A binder for this site on the CopC domain-containing protein from Komagataeibacter has to handle two kinds of chemistry at once: a cluster of arginines, which are costly to pull out of water, and an adjoining nonpolar surface of phenylalanine, proline and leucine. The binder here is an antibody Fv.

Target: MLRMLGLSATLSGAVVAQACAAPALVHSDPAPGARVAAGNVAVKLTFDTVIDPFRARLLLLGPSGVPQLLPASPIDDEQQSIATSVALTPGHYVLHWRMRARTGDPVQGTLPFDVGAPAAPVAAR

Starting Fv: VH: QVQLVQSGAEVKKPGASVKVSCKGSGYTFTYYSLHWVRQAPGQRLEWIGEINLNINEIKYNQKFKGRVTLTVDISASTAYMELSSLRSEDTAVYYCARNEDTISLFIWGQGTLVTVSS VL: DVVMTQSPLSLPVTPGEPASISCRSSQSLLHSNGLYLFNWYLQKPGQSPQLLIYGVSYLVSGVPDRFSGSGSGTDFTLKISRVEAEDVGVYYCMQTLQTPYTFGQGTKVEIK

Modelled complex:
């Protein structure tokens, strides 16, 4: 497995492995199962290799039952992160994501999260 | 492999309707958008509309408003474009094309010639 | 509607020599996500169009590296570094920023 491990990313200049491995998700915000405030919700997915931002698919399922295709924005010069934002009302959401490196097979996964009271109210309780 | 196979050529009279089919194979039909595009002889390509089965959304080029209907038969993995009130200027090759991720018009069908003449 | 204007409309070429095709849009094709929603297609004689380049400069897998795309804002260029006989056909630019999606007039590339 190519490792754009967190160690490689933190060390800057990590050598890209020649295995051309499929991208692996190494970080998400919100974290899986997290609770975020209602309103404009930012989502960031970070991978261990360079991704093709045109070959990303972000499909959000929420309480309405109507799937919502979200736009993907590259957010770093290394092209390893993709972001989106969406205005959400309280409820349970699952983001279905699909991603590719510039070549190779796609990878996919889910990011479940809840939208509800602001994080500050949860901390105040 | 992924394929889009369209119905055969049609000859129609002015005022009639035509329904062109596009059968997809080699992929999960409901996960992708299908677009329709036409090309009259010697003319540029012209986008007709899109049916996005993943989010249940249809978009039309307003130029064709009221005359074009996009539908699907999911059990047959087949999309249809119906164009009504045909005129001679509707003579064209009609294409279906599928997106790939966020890239529109990535994979194309072979085209269907529709000829409108009296 | 976004108007796409290609130049030249006819491009006779000698095999082995470079070729260049320009496309201008009536407005910026930059999406709020930082990507340009602009593609190049080739329609070879008797065939369906095929996608060559998406996002200005991303080559589709299997497209020869003698093809390249560049540009920003409203001005875009397709280049072929050394034209081959199989490169003949009509080249189209297309924008997908706004519906209706719109194409350029086409540039017919042919061997002279």
């Amino acid at each position: 497995m190519l490792r754009m491990l967190g160690l490689s990313a933190t060390l800057s200049g990590a050598v890209v492995a020649q295995a051309c491995a499929a991208p692996a998700l190494v970080h998400s915000d919100p974290a899986p199962g997290a609770r975020v405030a209602a309103g404009n919700v930012a989502v960031k997915l970070t991978f261990d290799t360079v991704i093709d931002p045109f070959r990303a698919r972000l499909l959000l399922l929420g309480p309405s039952g109507v799937p919502q295709l979200l736009p993907a924005s590259p957010i770093d010069d290394e092209q390893q992160s993709i972001a989106t934002s969406v205005a959400l009302t309280p409820g349970h959401y699952v983001l279905h994501w699909r991603m590719r490196a510039r070549t190779g097979d796609p990878v996919q996964g889910t990011l479940p999260f809840d939208v509800g009271a602001p994080a500050a109210p949860v901390a105040a309780r | 492999q992924v394929q889009l196979v369209q119905s055969g050529a049609e000859v129609k009279k002015p005022g009639a309707s035509v329904k062109v089919s596009c059968k997809g194979s080699g992929y999960t039909f409901t996960y992708y958008s299908l677009h329709w595009v036409r090309q009259a002889p010697g003319q540029r390509l012209e986008w007709i509309g899109e049916i996005n089965l993943n989010i249940n959304e249809i978009k039309y080029n307003q130029k064709f408003k009221g005359r074009v209907t996009l539908t699907v038969d999911i059990s047959a993995s087949t999309a249809y474009m119906e164009l009504s009130s045909l005129r001679s200027e509707d003579t064209a090759v009609y294409y279906c094309a599928r997106n790939e991720d966020t890239i529109s018009l990535f994979i194309w069908g072979q085209g269907t010639l529709v000829t409108v003449s009296s | 509607d976004v108007v796409m204007t290609q130049s030249p409309l006819s491009l006779p070429v000698t095999p082995g020599e470079p070729a260049s095709i320009s496309c201008r849009s009536s407005q910026s094709l930059l999406h709020s996500n930082g990507l340009y929603l602009f593609n190049w297609y080739l329609q070879k004689p008797g065939q369906s169009p095929q996608l060559l380049i998406y996002g200005v400069s991303y080559l589709v897998s299997g497209v020869p590296d003698r093809f390249s795309g560049s540009g920003s804002g409203t001005d875009f260029t397709l280049k072929i570094s050394r034209v081959e006989a199989e490169d003949v056909g009509v080249y189209y630019c297309m924008q997908t920023l706004q519906t209706p999606y719109t194409f350029g007039q086409g540039t017919k590339v042919e061997i002279k």

All structures and binding outcomes below come from computation, and none is measured. H: and L: mark the antibody's heavy and light chains, each numbered sequentially, and residues without a prefix are the target's.

At the start, L:L35, L:L37, L:Y54, L:Y58, H:T102 and H:I103 surround F54. H:E100 forms salt bridges with R55 and R100, H:D101 pairs with R55, and H:N54 hydrogen-bonds to R57. This design is the first running best.

## Variant 1: CDR-H2 and the light chain

With H:N54→F, L:L35→I, L:Y54→W and L:Y58→G, predicted affinity declines sharply from the running best. The variant cannot be placed reliably, so only the old contacts offer clues. Phenylalanine cannot keep the H:N54 hydrogen bond to R57, and glycine removes a ring that lies against D52, P53, F54 and R102. Either could hurt, as could disturbing the L:Y54 bond to D52.

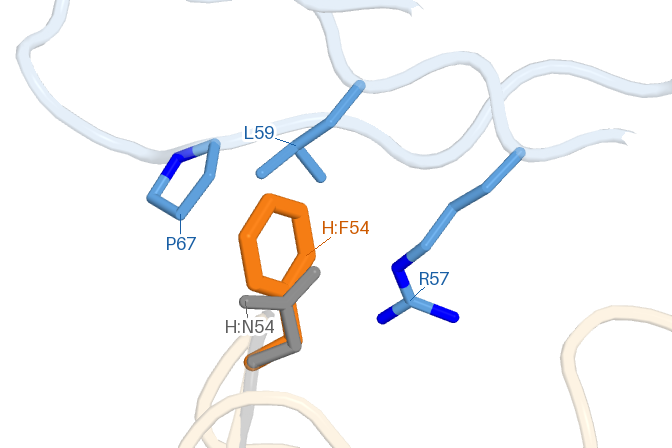
H:N54→F overlaid on the earlier design's pose, with the old side chain gray, the new one orange, and target R57, L59 and P67 blue. The close-ups each come from a single predicted structure, whose polar contacts are dashed; only those that persist from model to model count as bonds in the text.

## Variant 2: two glutamates

If the binder takes H:N52→E and H:D101→E, its complex is predicted to form far more readily. H:N52 has no consistent partner, whereas the longer glutamate reaches L69. H:E101 gives up the R55 salt bridge and lies along R55, A56 and R57. Broader packing and an extra negative charge near the arginines plausibly outweigh L:Y58 slipping off D52 and P53. Both swaps carry forward.

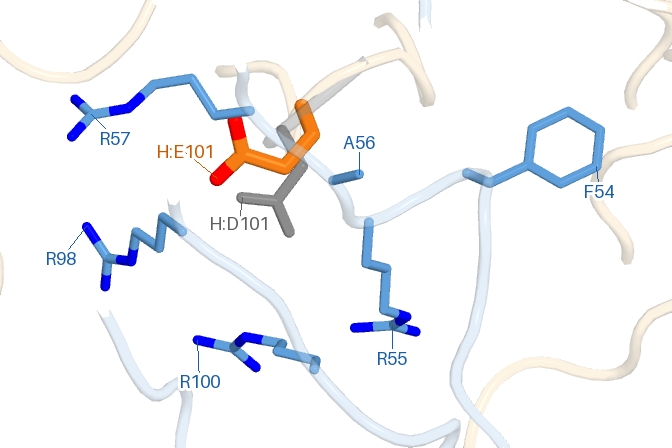
H:D101→E beside target R55, A56 and R57.

## Variant 3: four loops

Computed against the running best, H:Y32→W, H:T102→Y, L:N33→L and L:G55→M are strongly negative for binding. No dependable pose emerges. Leucine cannot reproduce the side-chain hydrogen bond from L:N33 to the A72 backbone, and the H:Y32 hydroxyl is gone from beside R98. The other two swaps add bulk near F54 and may crowd it.

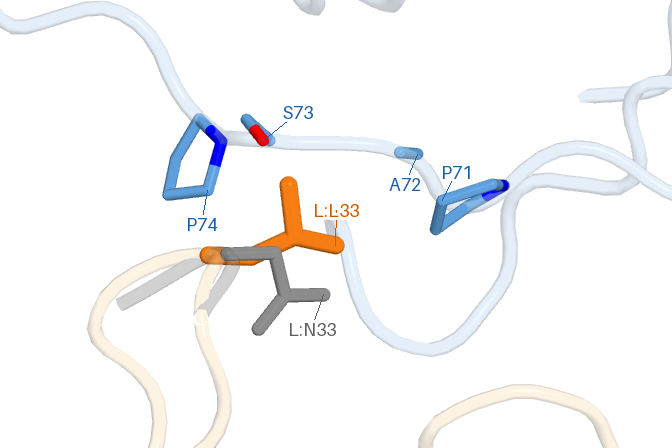
L:N33→L overlaid on the earlier pose, near target P71, A72, S73 and P74.

## Variant 4: two tryptophans

For H:I55→W and H:E101→W, the affinity prediction is a large decline. H:W55 trades L69 for L59, and H:W101 spreads over R55, R57, R98 and P106. H:E52 gains a salt bridge to R57, but hydrogen bonds to R57 and R98 disappear, and H:R98 ends up near the like-charged R100. The added surface apparently cannot repay those costs and the loss of an acid.

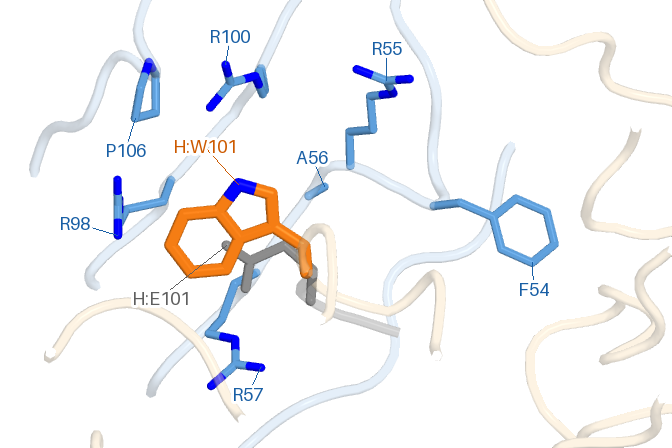
H:E101→W among target R55, R57, R98 and P106.

## Variant 5: CDR-H1, H2 and L1

Give the binder H:Y32→D, H:N54→E, H:I55→L and L:Y36→V, and the complex is expected to form about as readily as before. H:E54 replaces a hydrogen bond to R57 with salt bridges to R57 and R98, while H:D32 loses the tyrosine's bond to R98. H:L55 keeps P67 and L69, and L:V36 remains peripheral. Gains and losses may cancel, and the running best stays.

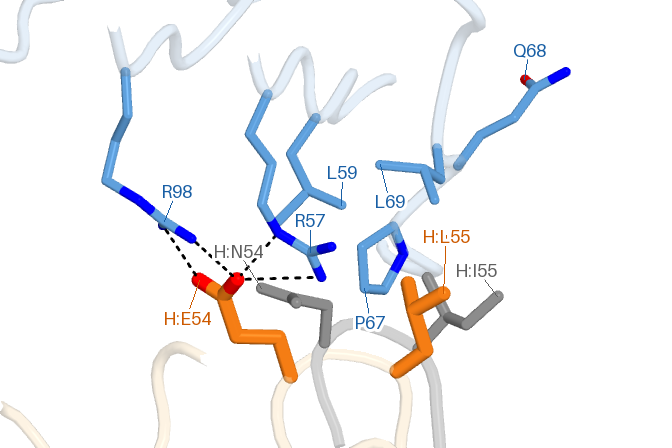
H:I55→L and H:N54→E with target R57, P67, L69 and R98.

## Variant 6: three CDR-H3 positions

The computed outcome of H:E101→M, H:T102→I and H:F106→W is strongly negative for binding. H:I102 keeps the backbone bond to F54, and H:W106 still rests on R55. H:M101 exchanges R57 for R98, and H:I103 loses R55. These modest shifts hardly explain the size of the drop, which makes the missing charge at H:101 a reasonable suspect.

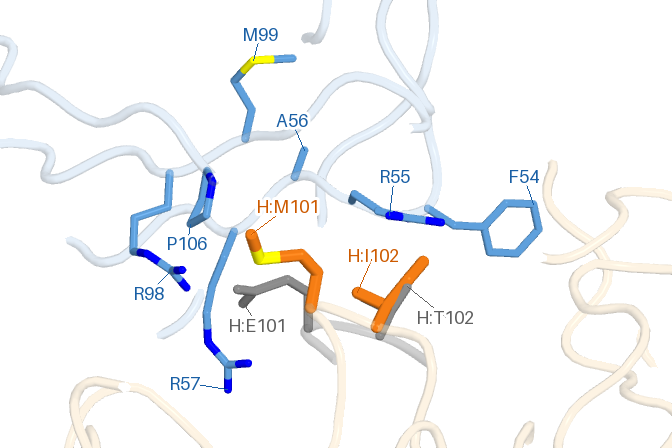
H:E101→M and H:T102→I near target F54, R55, A56 and R98.

## Variant 7: two CDR-H3 positions

H:E101→L with H:T102→V brings a steep decline in modelled affinity. The old pair lies along R55 to R57 and bonds to the F54 backbone, but the new pair's placement is too uncertain to read. A nonpolar residue again replaces the acid facing the arginines, though the valine may contribute too.

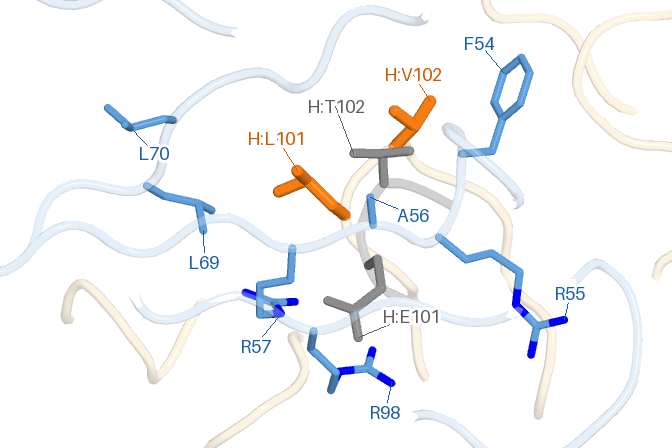
H:E101→L and H:T102→V beside target F54, R55, A56 and R57.

## Variant 8: CDR-H2, H3 and L3

After H:N54→E, H:E101→D, H:T102→G and L:L97→V, the complex is predicted to form more readily. H:E54 bridges R57 and R98, H:E52 pairs with R57, and the restored H:D101 bridges R55 and R100, where glutamate made no salt bridge. Glycine keeps the F54 backbone bond, which needs no side chain, and L:97 stays out of contact.

The richer charge network is the likely benefit, although H:N54→E also appears in the neutral variant 5 and cannot take sole credit. All four swaps join the running best.

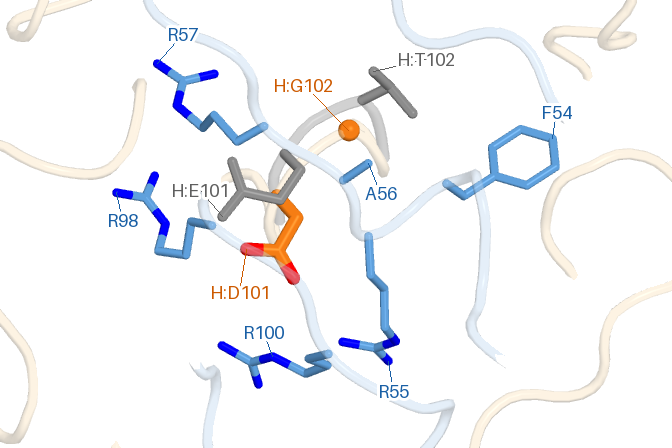
H:E101→D and H:T102→G with target F54, R55, R57 and R100.

## Variant 9: CDR-H1, H3 and L1

Against the running best, H:Y31→E, H:I103→P and L:Y36→T compute as positive for binding. H:E31 keeps the backbone bond to R98 without the ring's packing. H:P103 only grazes F54, where isoleucine presses on F54 and R55, and L:T36 stays marginal. Elsewhere, some salt bridges give way to packing and a backbone bond.

The contacts do not clearly explain the gain. Extra negative charge and a stiffer CDR-H3 are both possibilities. All three swaps carry forward.

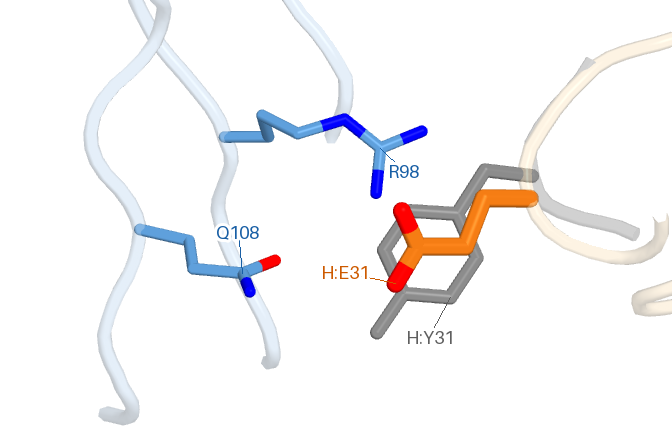
H:Y31→E beside target R98 and Q108.

## Variant 10: CDR-H3 and L1

With H:N99→G and L:L37→Q, predicted affinity shows no real departure from the running best. H:99 has no stable target contact either way. Glutamine loosens the leucine's contact with F54, while H:E100 gains packing on R55. This edge of the F54 pocket seems tolerant, but neither swap is kept.

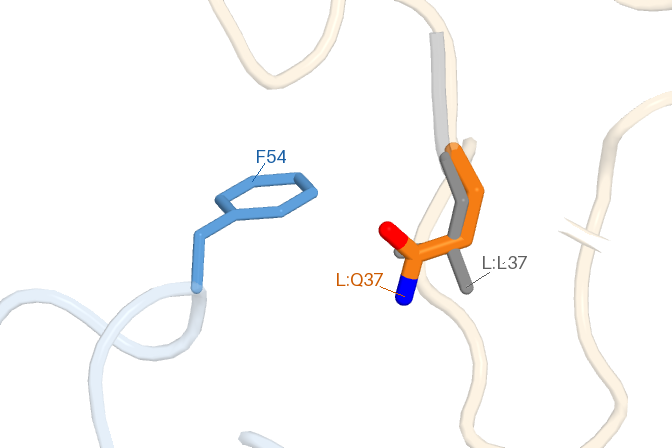
L:L37→Q next to target F54.

## Variant 11: CDR-H1, H3 and L3

If the binder undergoes H:Y32→N, H:N99→G, H:G102→S and L:T96→V, its modelled complex forms about as readily. H:N32 loses the tyrosine's hydrogen bond to R100, but H:E100 regains a salt bridge there and H:E54 regains one to R98, perhaps compensating. Serine, like glycine, only brushes F54 and R55, and the other two positions make no lasting contact. The running best is unchanged.

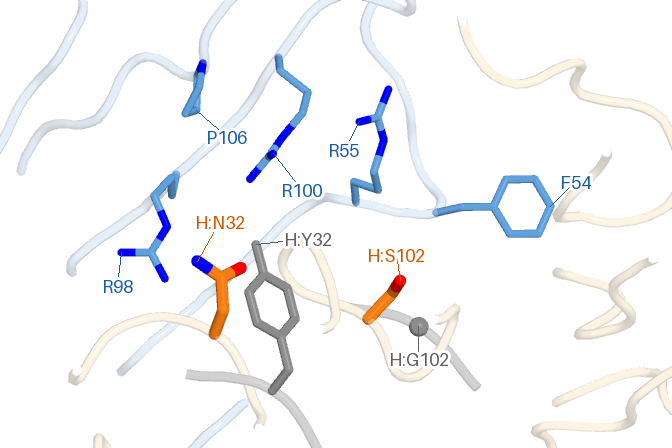
H:Y32→N and H:G102→S near target F54, R55, R98 and R100.

## Variant 12: CDR-H3 and L2

H:E100→Q, H:G102→W, H:F106→Q and L:Y58→M give a computed outcome that is strongly negative for binding. Neutral H:Q100 loses the R55 salt bridge and the backbone bond to R100. L:M58 retains F54 and R102 but loses D52 and the hydrogen bond to Q79. New contacts from H:W102 to F54 and P71, and a hydrogen bond from H:Q106 to R55, apparently fall short of replacing them.

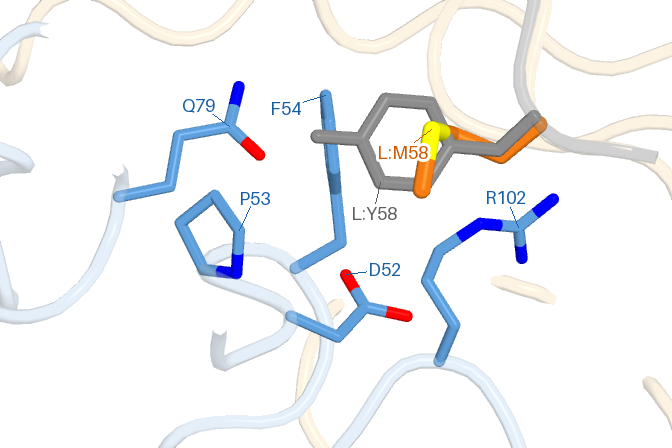
L:Y58→M with target D52, F54, Q79 and R102.

## Variant 13: four larger side chains

For H:I55→W, H:D101→F, L:N33→R and L:L35→F, expected affinity falls far below the running best. The new side chains reach further, with H:W55 touching L61 and H96 and L:R33 bonding to S85. However, H:F101 forfeits salt bridges to R98 and R100, and the L:N33 bond to A72 goes. Covering arginines without a countercharge probably costs more than the packing returns.

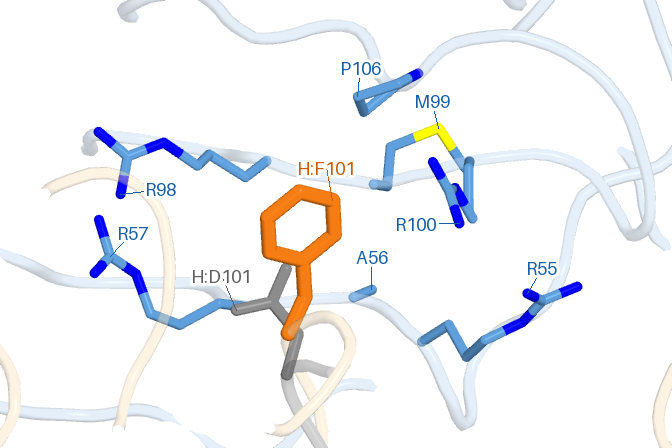
H:D101→F among target R55, R98, M99, R100 and P106.

## Variant 14: two aspartates and a serine

With H:Y32→D, H:G102→S and H:S104→D, the complex is predicted to form less readily. H:D32 exchanges a hydrogen bond to R100 for a salt bridge to R57, H:S102 stays marginal, and H:D104, like the serine before it, finds no partner. Hydrogen bonds from H:E100 to R100 and L:Y54 to R55 are lost. More negative charge does not automatically help, presumably because placement matters.

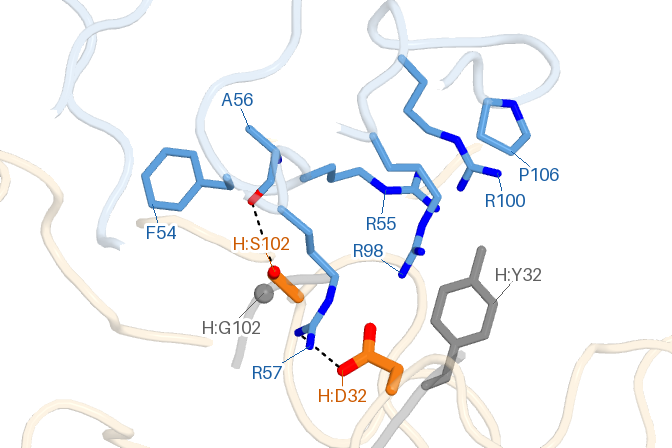
H:Y32→D and H:G102→S near target F54, R57 and R100.

## Variant 15: CDR-H1, L1 and L2

Computed against the running best, H:Y32→W, L:N33→L and L:G55→W are strongly negative for binding. There is no trustworthy pose to inspect. As in variant 3, the swaps replace hydrogen-bonding residues, here partners of R100 and A72, and fill the space at a glycine beside F54. These three positions change together both times, so the blame cannot be divided.

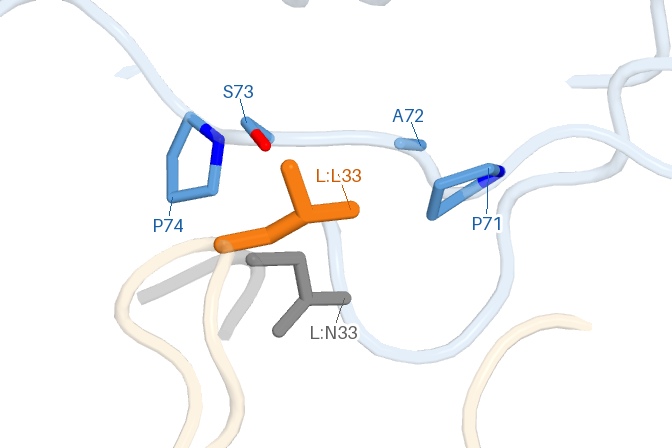
L:N33→L overlaid on the earlier pose, beside target A72, S73 and P74.

## What this target wants

The best design overall is variant 9, predicted to bind far better than the start, with a confidently modelled interface. It carries H:Y31→E, H:N52→E, H:N54→E, H:T102→G, H:I103→P, L:Y36→T and L:L97→V.

Final Fv: VH: QVQLVQSGAEVKKPGASVKVSCKGSGYTFTEYSLHWVRQAPGQRLEWIGEIELEINEIKYNQKFKGRVTLTVDISASTAYMELSSLRSEDTAVYYCARNEDGPSLFIWGQGTLVTVSS VL: DVVMTQSPLSLPVTPGEPASISCRSSQSLLHSNGLTLFNWYLQKPGQSPQLLIYGVSYLVSGVPDRFSGSGSGTDFTLKISRVEAEDVGVYYCMQTVQTPYTFGQGTKVEIK

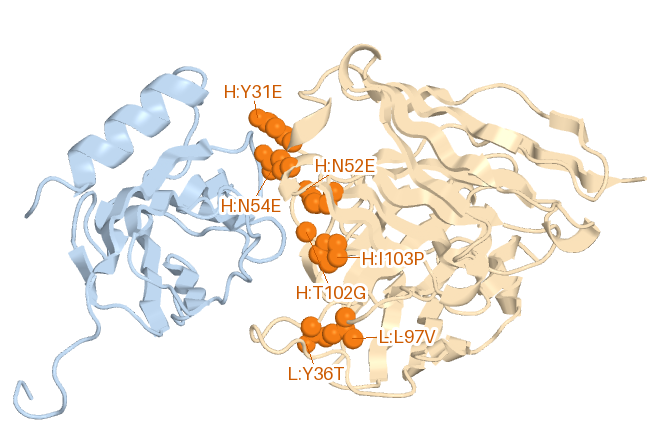
The final complex, with the target pale blue, the binder pale orange and side chains that differ from the start as orange spheres.

The predictions favor carboxylates placed against the arginines: H:E52 and H:E54 at R57, H:E100 at R55, and H:D101 at R98 and R100. Both aspartate and glutamate at H:101 occur in improved designs, whereas every variant with a nonpolar residue there does far worse, always alongside other swaps.

Around those charges, the favored designs keep an aliphatic H:55 on P67 and L69, H:F106 on R55, and L:L35, L:Y54 and L:Y58 around F54. The two tyrosines also supply hydrogen bonds, and the small, polar L:N33 holds the A72 backbone. H:99, L:36 and L:37 look more forgiving.

The predictions argue against trading paired acids for hydrophobic surface, adding acids regardless of placement, and putting bulky residues at L:55 or H:102, although those lessons all come from combined swaps.